# Shaping an antibody against an IrrE-like domain

A helical tryptophan marked this site on an IrrE N-terminal-like domain-containing protein from Streptosporangium. Around it lay further helical surface and flexible-looking loops, facing an antibody Fv. Structures and shifts in binding were all computed, and no experiment checked them.

Target sequence: MRLPVQDGGWDRSPGVYDPVARRIGVGTVPSPSVSVCGHELGHACDHMDGFPSRAQLWAGLHRQCADHLASPYREDAGELFAECFACVLTRRVTRLIRLLGDEARAEGVYHWLSGRYGIG

Starting Fv: VH: QVQLQESGGGLVQPRGSLKLSCAASGFTFKYQVMNWVRQAPGKGLEWVARIRSKSKNYATYYADSVRDRFTISRDDSQSMLYLQMNNLKTEDTGIYYCVRQNALTGFDYWGQGTTLTVSS VL: DIQLTQSPSSLAVSAGEKVTMNCKSSQNLLDSDYGLSALAWYRQKPGQSPKLLIYWASNRASGVPDRFTGSGSGTDFTLTISSVQAEDLAVYYCKQSVSGPTFGGGTKLEIK

Modelled complex:
Amino acid sequence: MRLPVQDGGWDRSPGVYDPVARRIGVGTVPSPSVSVCGHELGHACDHMDGFPSRAQLWAGLHRQCADHLASPYREDAGELFAECFACVLTRRVTRLIRLLGDEARAEGVYHWLSGRYGIG
Amino acid sequence: QVQLQESGGGLVQPRGSLKLSCAASGFTFKYQVMNWVRQAPGKGLEWVARIRSKSKNYATYYADSVRDRFTISRDDSQSMLYLQMNNLKTEDTGIYYCVRQNALTGFDYWGQGTTLTVSS
Amino acid sequence: DIQLTQSPSSLAVSAGEKVTMNCKSSQNLLDSDYGLSALAWYRQKPGQSPKLLIYWASNRASGVPDRFTGSGSGTDFTLTISSVQAEDLAVYYCKQSVSGPTFGGGTKLEIK
Repeated sequence: MRLPVQDGGWDRSPGVYDPVARRIGVGTVPSPSVSVCGHELGHACDHMDGFPSRAQLWAGLHRQCADHLASPYREDAGELFAECFACVLTRRVTRLIRLLGDEARAEGVYHWLSGRYGIG
Repeated sequence: QVQLQESGGGLVQPRGSLKLSCAASGFTFKYQVMNWVRQAPGKGLEWVARIRSKSKNYATYYADSVRDRFTISRDDSQSMLYLQMNNLKTEDTGIYYCVRQNALTGFDYWGQGTTLTVSS
Repeated sequence: DIQLTQSPSSLAVSAGEKVTMNCKSSQNLLDSDYGLSALAWYRQKPGQSPKLLIYWASNRASGVPDRFTGSGSGTDFTLTISSVQAEDLAVYYCKQSVSGPTFGGGTKLEIK
């Protein structure tokens, strides 16, 4: 039997939809960060590492997540990167799942960030 | 620290049965897609089976060579992965690896393996 | 099934030399969301389990030295080791993940 599930671009199905995160991202209510300091450190790491948030891997992740991302994360991959970084830094896996809409996607991002930056 | 430890390998006669176990620690096992991969003596790698998380209804997938003979399962409360192997053939001989699947990068962590020998 | 053919099947080089090995897929491995080929490279040292080196054709896994470079797209892929070291003695496997994962037959690297 052939297996259709990819492991490098996994989960083309939408994850659990979070209507609270979506309403927060509409732009009339600020989307609160799990950690303002962690979010800003995420931007700094993105910058110093040559903007992995703009590279094809993160661009692909961002497109894959687009339908359930809230503002500002839907519009700005750098904001998504920074908030994922903050979630990992503070070990908020459930918040990361809510942000990304899928458990396996969140774990993939968690392990990627923790391995690359030594956080989490 | 991530740890995957397989056990339960041994010597079995053809048409026999054996159940492999894998104890996982250092990550949130219940969110992860898990796999078994095997390697015949002196040969290459062969993917065997995959099981998804509870949110994906524990969906399972098998290589054609083992379909209807092998059953992958998991116990998320104990962070255990299993492979029940029935009607074993000499071709099933090899090292069996418990493998974590990262949704962004692929098979990012492998256990040390446990050896199955199917011989008269 | 998607077949992966690796070449050469084995080679021996001196420490410090550049090594190139190839993986060819029977089908295009491009992923439309990522715009990247779903091709990975694994290293298996003697007596050890495989270790992920490269994912999405050219991304180094965490902790992998920069002497390891993956390149190629579509159906043709290359792993290059710019200055081989003694600890690089291993078998190297490519793997596709567009469908049920399949591995290449491996390239055995020996150090003289």

H: and L: denote the antibody's heavy and light chains, each numbered sequentially; unprefixed residues belong to the target. Every step was compared with the working design, initially the starting Fv.

## 1. Heavy 106 and light 62

H:p.Gly106Met + L:p.Ser62Ile was predicted to bind far worse. H:Gly106, in CDR-H3, had grazed Asp7, while L:Ser62, in CDR-L2, had hydrogen-bonded to the Gly115 backbone. Isoleucine lacks serine's hydroxyl, but the variant could not be placed reliably, leaving the cause uncertain.

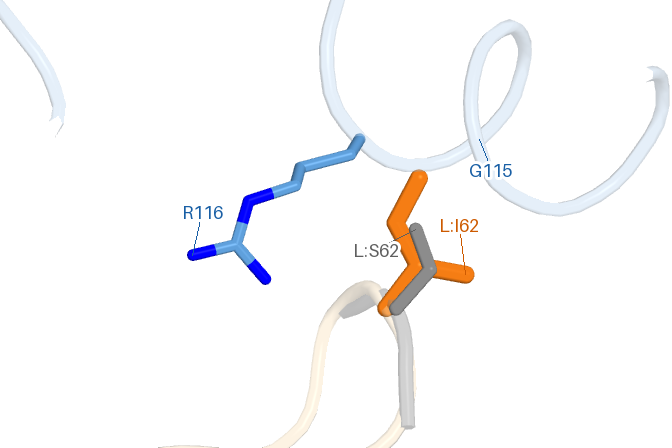
L:p.Ser62Ile near Gly115 and Arg116, overlaid on the earlier pose, with the old side chain gray, the new orange and target residues blue. Here and below, any dashes link polar atoms that lie close in one sampled model; the text counts only contacts that most of the models share.

## 2. Heavy 100 and light 98

H:p.Arg100Lys + L:p.Val98Ile ranked much worse. H:Arg100 had lain against His111 and hydrogen-bonded to it; L:Val98, in CDR-L3, had only brushed Gln6. No dependable pose emerged. Lysine keeps the charge but lacks arginine's flat guanidinium group, which may have mattered.

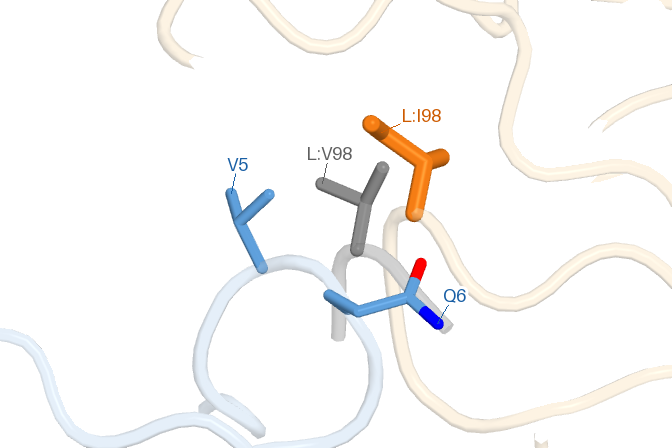
L:p.Val98Ile beside Val5 and Gln6.

## 3. Heavy 102 and 106

H:p.Asn102Val + H:p.Gly106Leu was predicted to weaken binding greatly. H:Asn102 had nestled against Gly108, hydrogen-bonding to its backbone. Valine's side chain cannot make that bond, and leucine may have crowded CDR-H3, though the pose was too uncertain to tell.

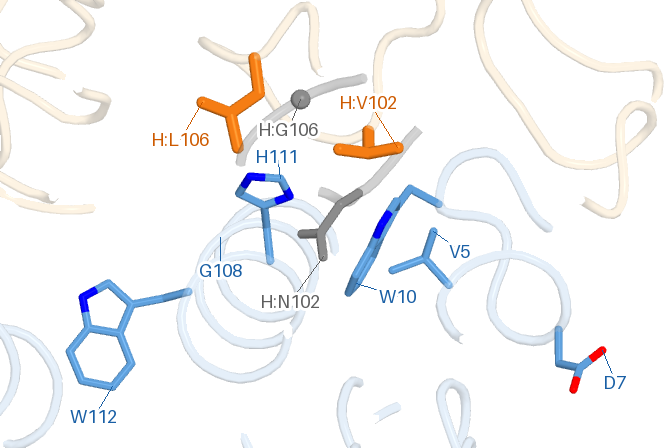
H:p.Asn102Val + H:p.Gly106Leu amid Asp7, Trp10, Gly108 and Trp112.

## 4. Heavy 107 and light 100

H:p.Phe107Tyr + L:p.Gly100Met ranked worse. Marginal contacts became closer ones, H:Tyr107 with Asp7 and L:Met100 with Leu3. Hydrogen bonds also appeared from H:Gln101 to the Gln6 backbone and from L:Tyr34 to Gln64. These gains did not explain the decline.

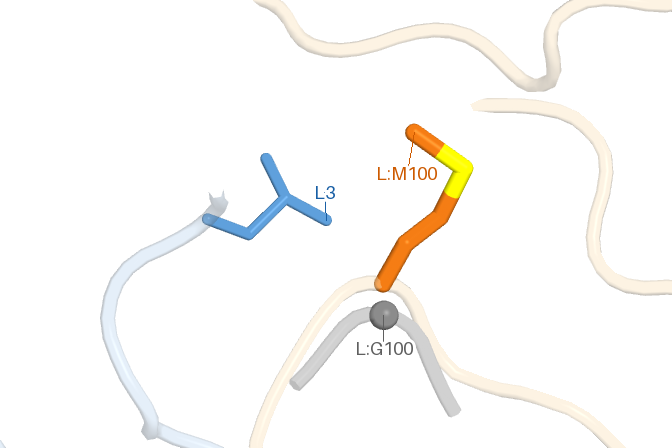
L:p.Gly100Met next to Leu3.

## 5. Light 33 and 36

L:p.Asp33Gly + L:p.Leu36Phe was expected to reduce affinity sharply. In CDR-L1, L:Asp33 had formed a salt bridge with Arg12 and a backbone hydrogen bond to Arg63, while L:Leu36 had rested on Gln56. Glycine might have loosened the loop, or phenylalanine fitted poorly; no trustworthy pose settled the matter.

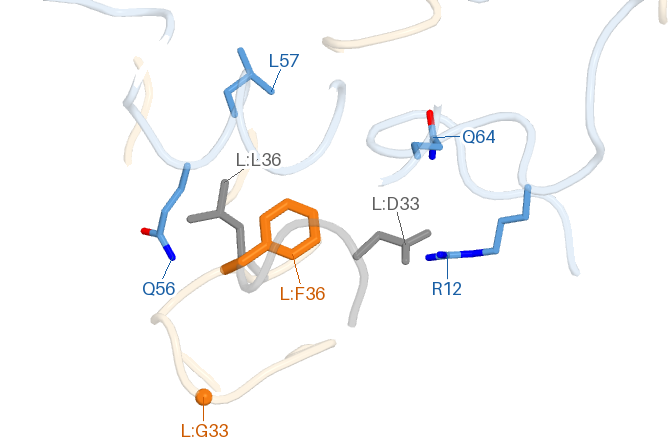
L:p.Asp33Gly + L:p.Leu36Phe overlaid on the earlier pose, with Arg12, Gln56, Leu57 and Gln64.

## 6. Heavy 106 and light 36

H:p.Gly106Phe + L:p.Leu36Val was predicted to destabilize the complex severely. The placement was unreliable. A ring replaced the glycine near Asp7, and a shorter branch replaced the leucine on Gln56. Leucine's particular shape may have suited that spot, but neither edit was isolated.

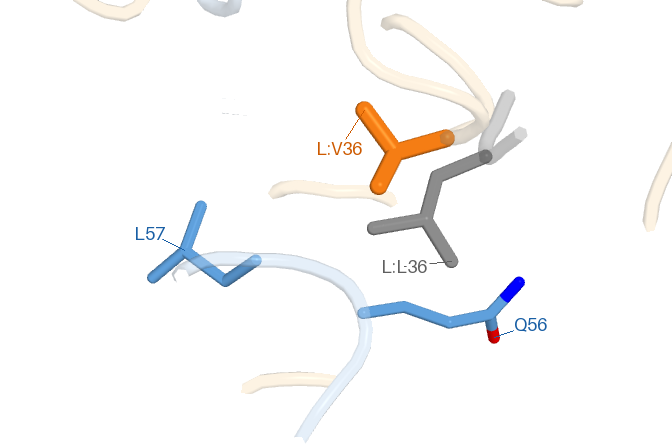
L:p.Leu36Val by Gln56 and Leu57, overlaid on the earlier pose.

## 7. Heavy 31 and light 98

H:p.Tyr31Ser + L:p.Val98Leu ranked far worse, without a credible pose. H:Tyr31, in CDR-H1, had covered Val93, Ile97, Glu103 and Glu107, a span serine is too small to match. L:Val98 had made little contact, although its replacement could also have contributed.

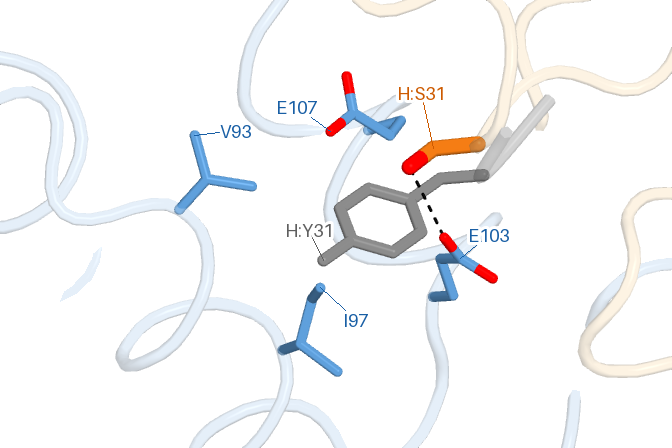
H:p.Tyr31Ser facing Val93, Ile97, Glu103 and Glu107.

## 8. Heavy 31 and 101

For H:p.Tyr31Ser + H:p.Gln101Asp, binding was predicted to be much weaker. The ring was again removed, and H:Gln101, which had skimmed Gln6, Asp7 and Trp10, became acidic. Repulsion from Asp7 was plausible, but the complex could not be modelled with confidence.

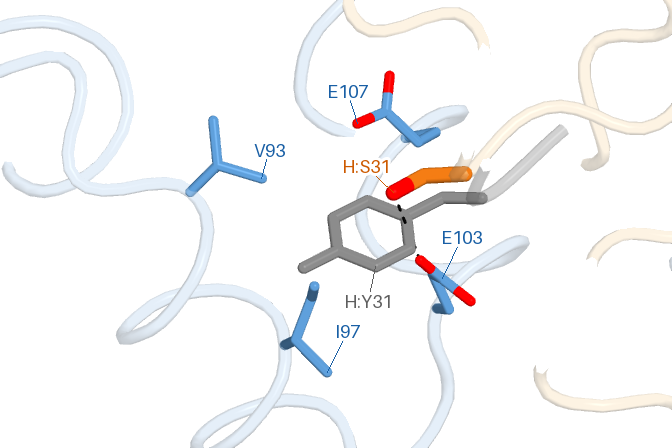
H:p.Tyr31Ser with Val93, Ile97, Glu103 and Glu107.

## 9. Heavy 31 and 106

H:p.Tyr31Leu + H:p.Gly106Ser was predicted to bind far worse. Leucine offered the Val93 and Ile97 patch hydrophobicity without a flat ring, and no convincing pose resulted. Even small serine accompanied a loss at H:106, suggesting that glycine's compactness or backbone freedom mattered.

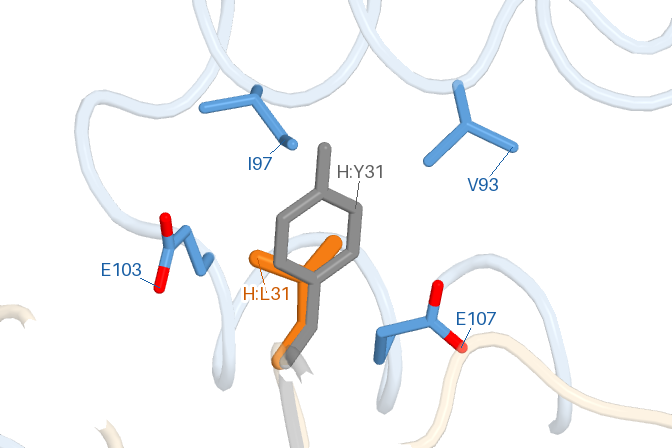
H:p.Tyr31Leu overlaid on the earlier pose, near Val93, Ile97, Glu103 and Glu107.

## 10. Heavy 31 and light 33

H:p.Tyr31Phe + L:p.Asp33Ile ranked better and became the working design. H:Phe31 kept the tyrosine's contacts, suggesting that the ring mattered more than its hydroxyl. L:Ile33 gave up the Arg12 salt bridge, retained the backbone bond to Arg63 and settled against Gln64, to which L:Tyr34 gained a hydrogen bond. Either edit could have supplied the benefit.

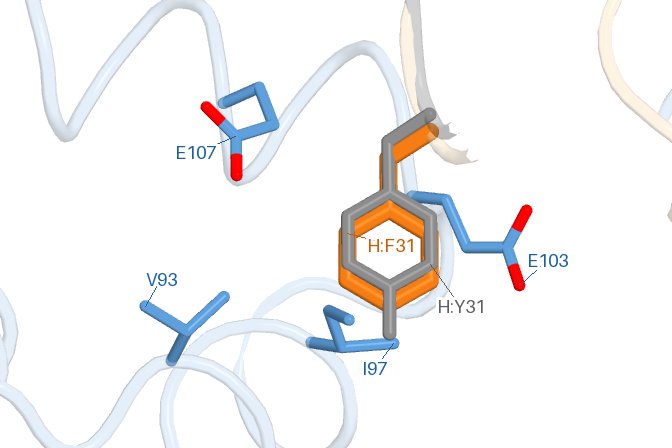
H:p.Tyr31Phe against Val93, Ile97, Glu103 and Glu107.

## 11. Heavy 28 and 53

H:p.Thr28Arg + H:p.Ser53Leu was expected to enhance affinity greatly, and both edits were carried forward. H:Thr28 had hydrogen-bonded to Glu107; the longer, positive arginine formed a salt bridge with it and lay along Val93 and Tyr110, while H:Phe31 lost contact with Val93. In CDR-H2, H:Leu53 traded serine's hydrogen bond to Glu103 for packing against Glu103 and Ala104. Charge pairing and extra buried surface probably helped, in unknown proportions.

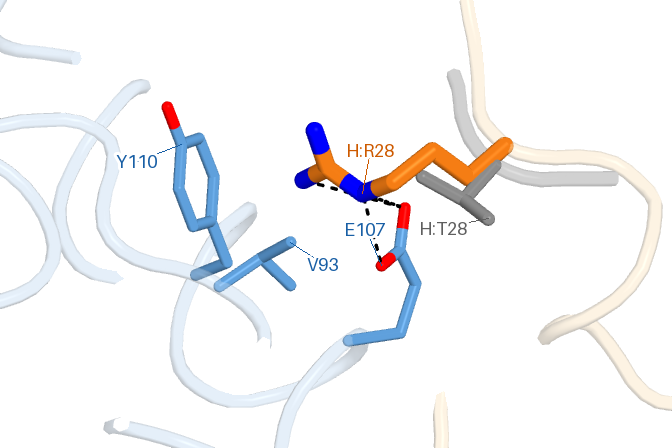
H:p.Thr28Arg with Val93, Glu107 and Tyr110.

## 12. Heavy 104 and 105

H:p.Leu104Val + H:p.Thr105Asp was predicted to weaken binding severely. H:Leu104 had pressed against Val109 and Trp112, and H:Thr105 had just reached Trp112. Shortening one and charging the other probably suited this nonpolar surface poorly, though no secure pose showed it.

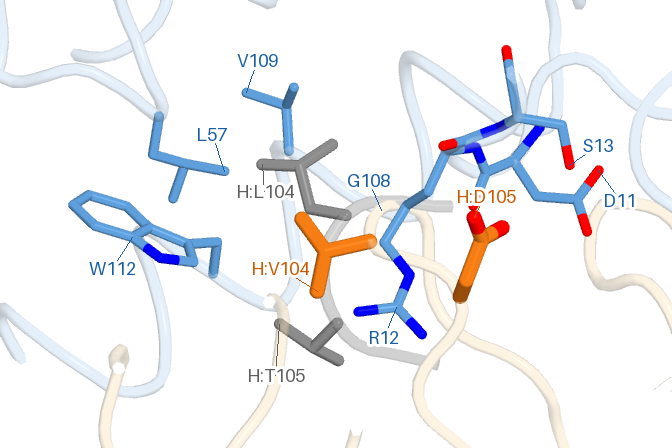
H:p.Leu104Val + H:p.Thr105Asp overlaid on the earlier pose, with Arg12, Leu57, Val109 and Trp112.

## 13. Heavy 33 and 104

H:p.Val33Leu + H:p.Leu104Ala ranked much worse, and its placement was doubtful. H:Val33 had lightly touched Ala104 of the target. Alanine at H:104, like valine before it, may have been too short to fill the space by Val109 and Trp112.

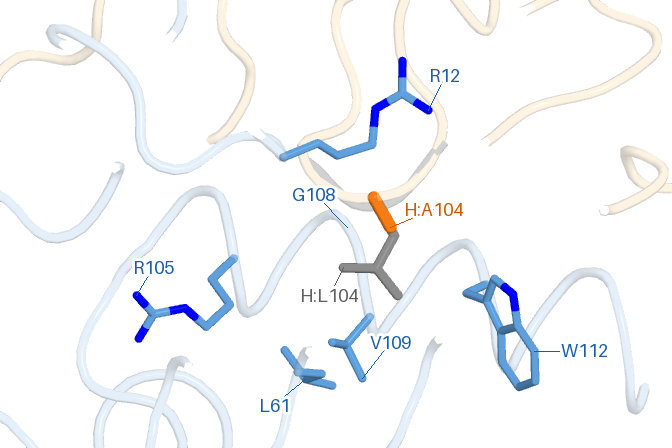
H:p.Leu104Ala overlaid on the earlier pose, near Leu61, Val109 and Trp112.

## 14. Light 55 and 99

L:p.Tyr55Leu + L:p.Ser99Tyr was predicted to destabilize the complex greatly. Framework residue L:Tyr55 had leaned on Leu57 and hydrogen-bonded to Trp112, a bond leucine cannot form. Tyrosine also added bulk where L:Ser99 had grazed Val5. Without a reliable pose, either remained suspect.

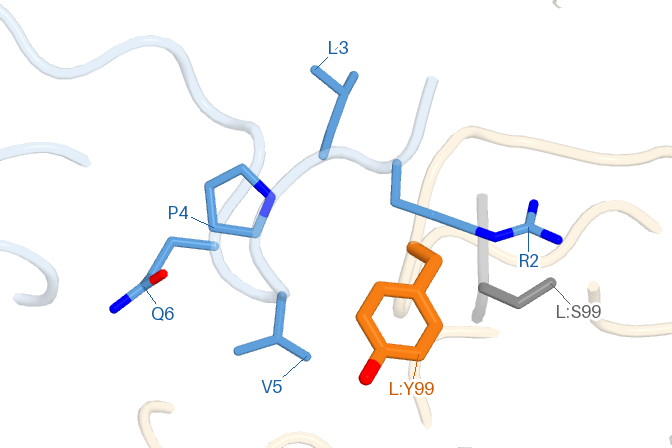
L:p.Ser99Tyr beside Leu3, Pro4, Val5 and Gln6.

## 15. Heavy 55 and light 31

H:p.Ser55Val + L:p.Asp31Leu was expected to reduce affinity steeply. Valine removed the hydroxyl through which H:Ser55 had bonded to Glu103. L:Asp31 had no stable contact in the working design, despite pairing with Arg12 at the start. Lost polar groups were a possible cause, but the pose was unresolved.

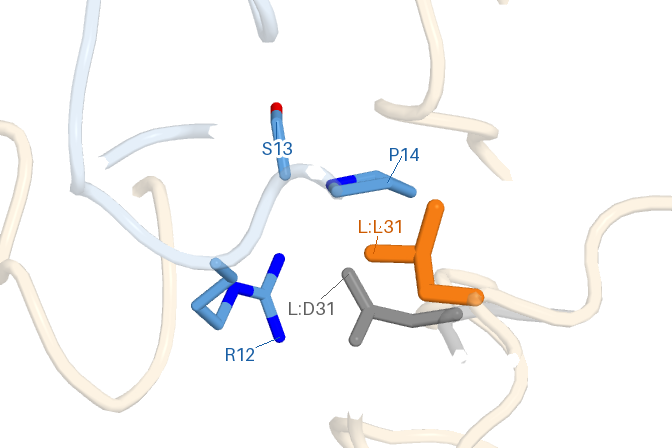
L:p.Asp31Leu overlaid on the earlier pose, by Arg12, Ser13 and Pro14.

## 16. Heavy 32 and 105

H:p.Gln32Thr + H:p.Thr105Met was predicted to bind better and was kept. H:Thr32 largely withdrew from Glu107, while H:Met105 lay against Trp112, plausibly because a flexible, nonpolar chain suits an indole ring. The pose also shifted: H:Arg28 gained a backbone hydrogen bond to Glu107, and L:Trp56 met Leu57. The gain could not be assigned to one edit.

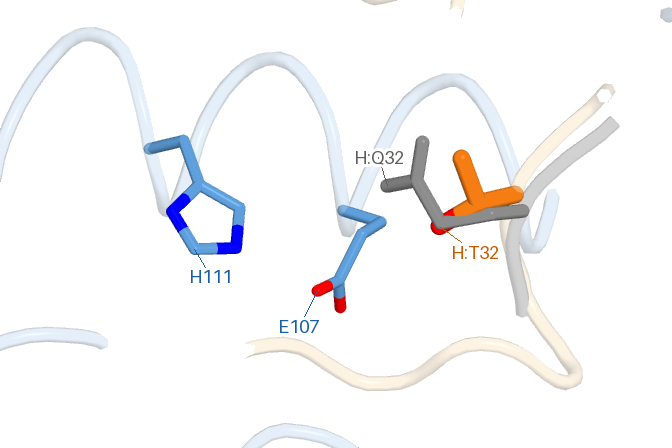
H:p.Gln32Thr near Glu107 and His111.

## What the predictions favored

The best design combined the edits of steps 10, 11 and 16. It ranked far better than the start, with a confidently modelled interface.

Final Fv: VH: QVQLQESGGGLVQPRGSLKLSCAASGFRFKFTVMNWVRQAPGKGLEWVARIRLKSKNYATYYADSVRDRFTISRDDSQSMLYLQMNNLKTEDTGIYYCVRQNALMGFDYWGQGTTLTVSS VL: DIQLTQSPSSLAVSAGEKVTMNCKSSQNLLDSIYGLSALAWYRQKPGQSPKLLIYWASNRASGVPDRFTGSGSGTDFTLTISSVQAEDLAVYYCKQSVSGPTFGGGTKLEIK

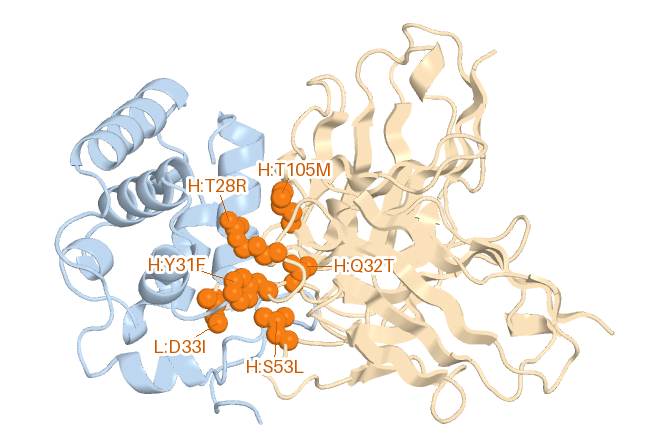
The final complex, target pale blue and binder pale orange, with side chains differing from the start as orange spheres.

On the helical patch around Ile97, Glu103 and Glu107, the predictions favored an aromatic ring at H:31, a long cation at H:28 and a hydrophobic side chain at H:53. Around Val109 and Trp112, they favored leucine at H:104 and methionine at H:105. In CDR-L1, nonpolar L:Ile33 and aromatic L:Tyr34 lay against Gln64.

Polar partners framed this packing: H:Asn102 with the Gly108 backbone, H:Ser55 with Glu103, L:Tyr55 with Trp112 and L:Ser62 with the Gly115 backbone. H:Lys56 paired with Asp102, H:Arg50 and L:Lys95 with Asp11, and L:Asp31 with Arg12.

Because edits always came in pairs, the cautions were tentative. The predictions disfavored replacing H:Gly106, H:Arg100 or L:Leu36, removing the ring at H:31, shortening H:Leu104, placing an acid beside Trp112, and exchanging those framing hydrogen-bond partners for aliphatic side chains.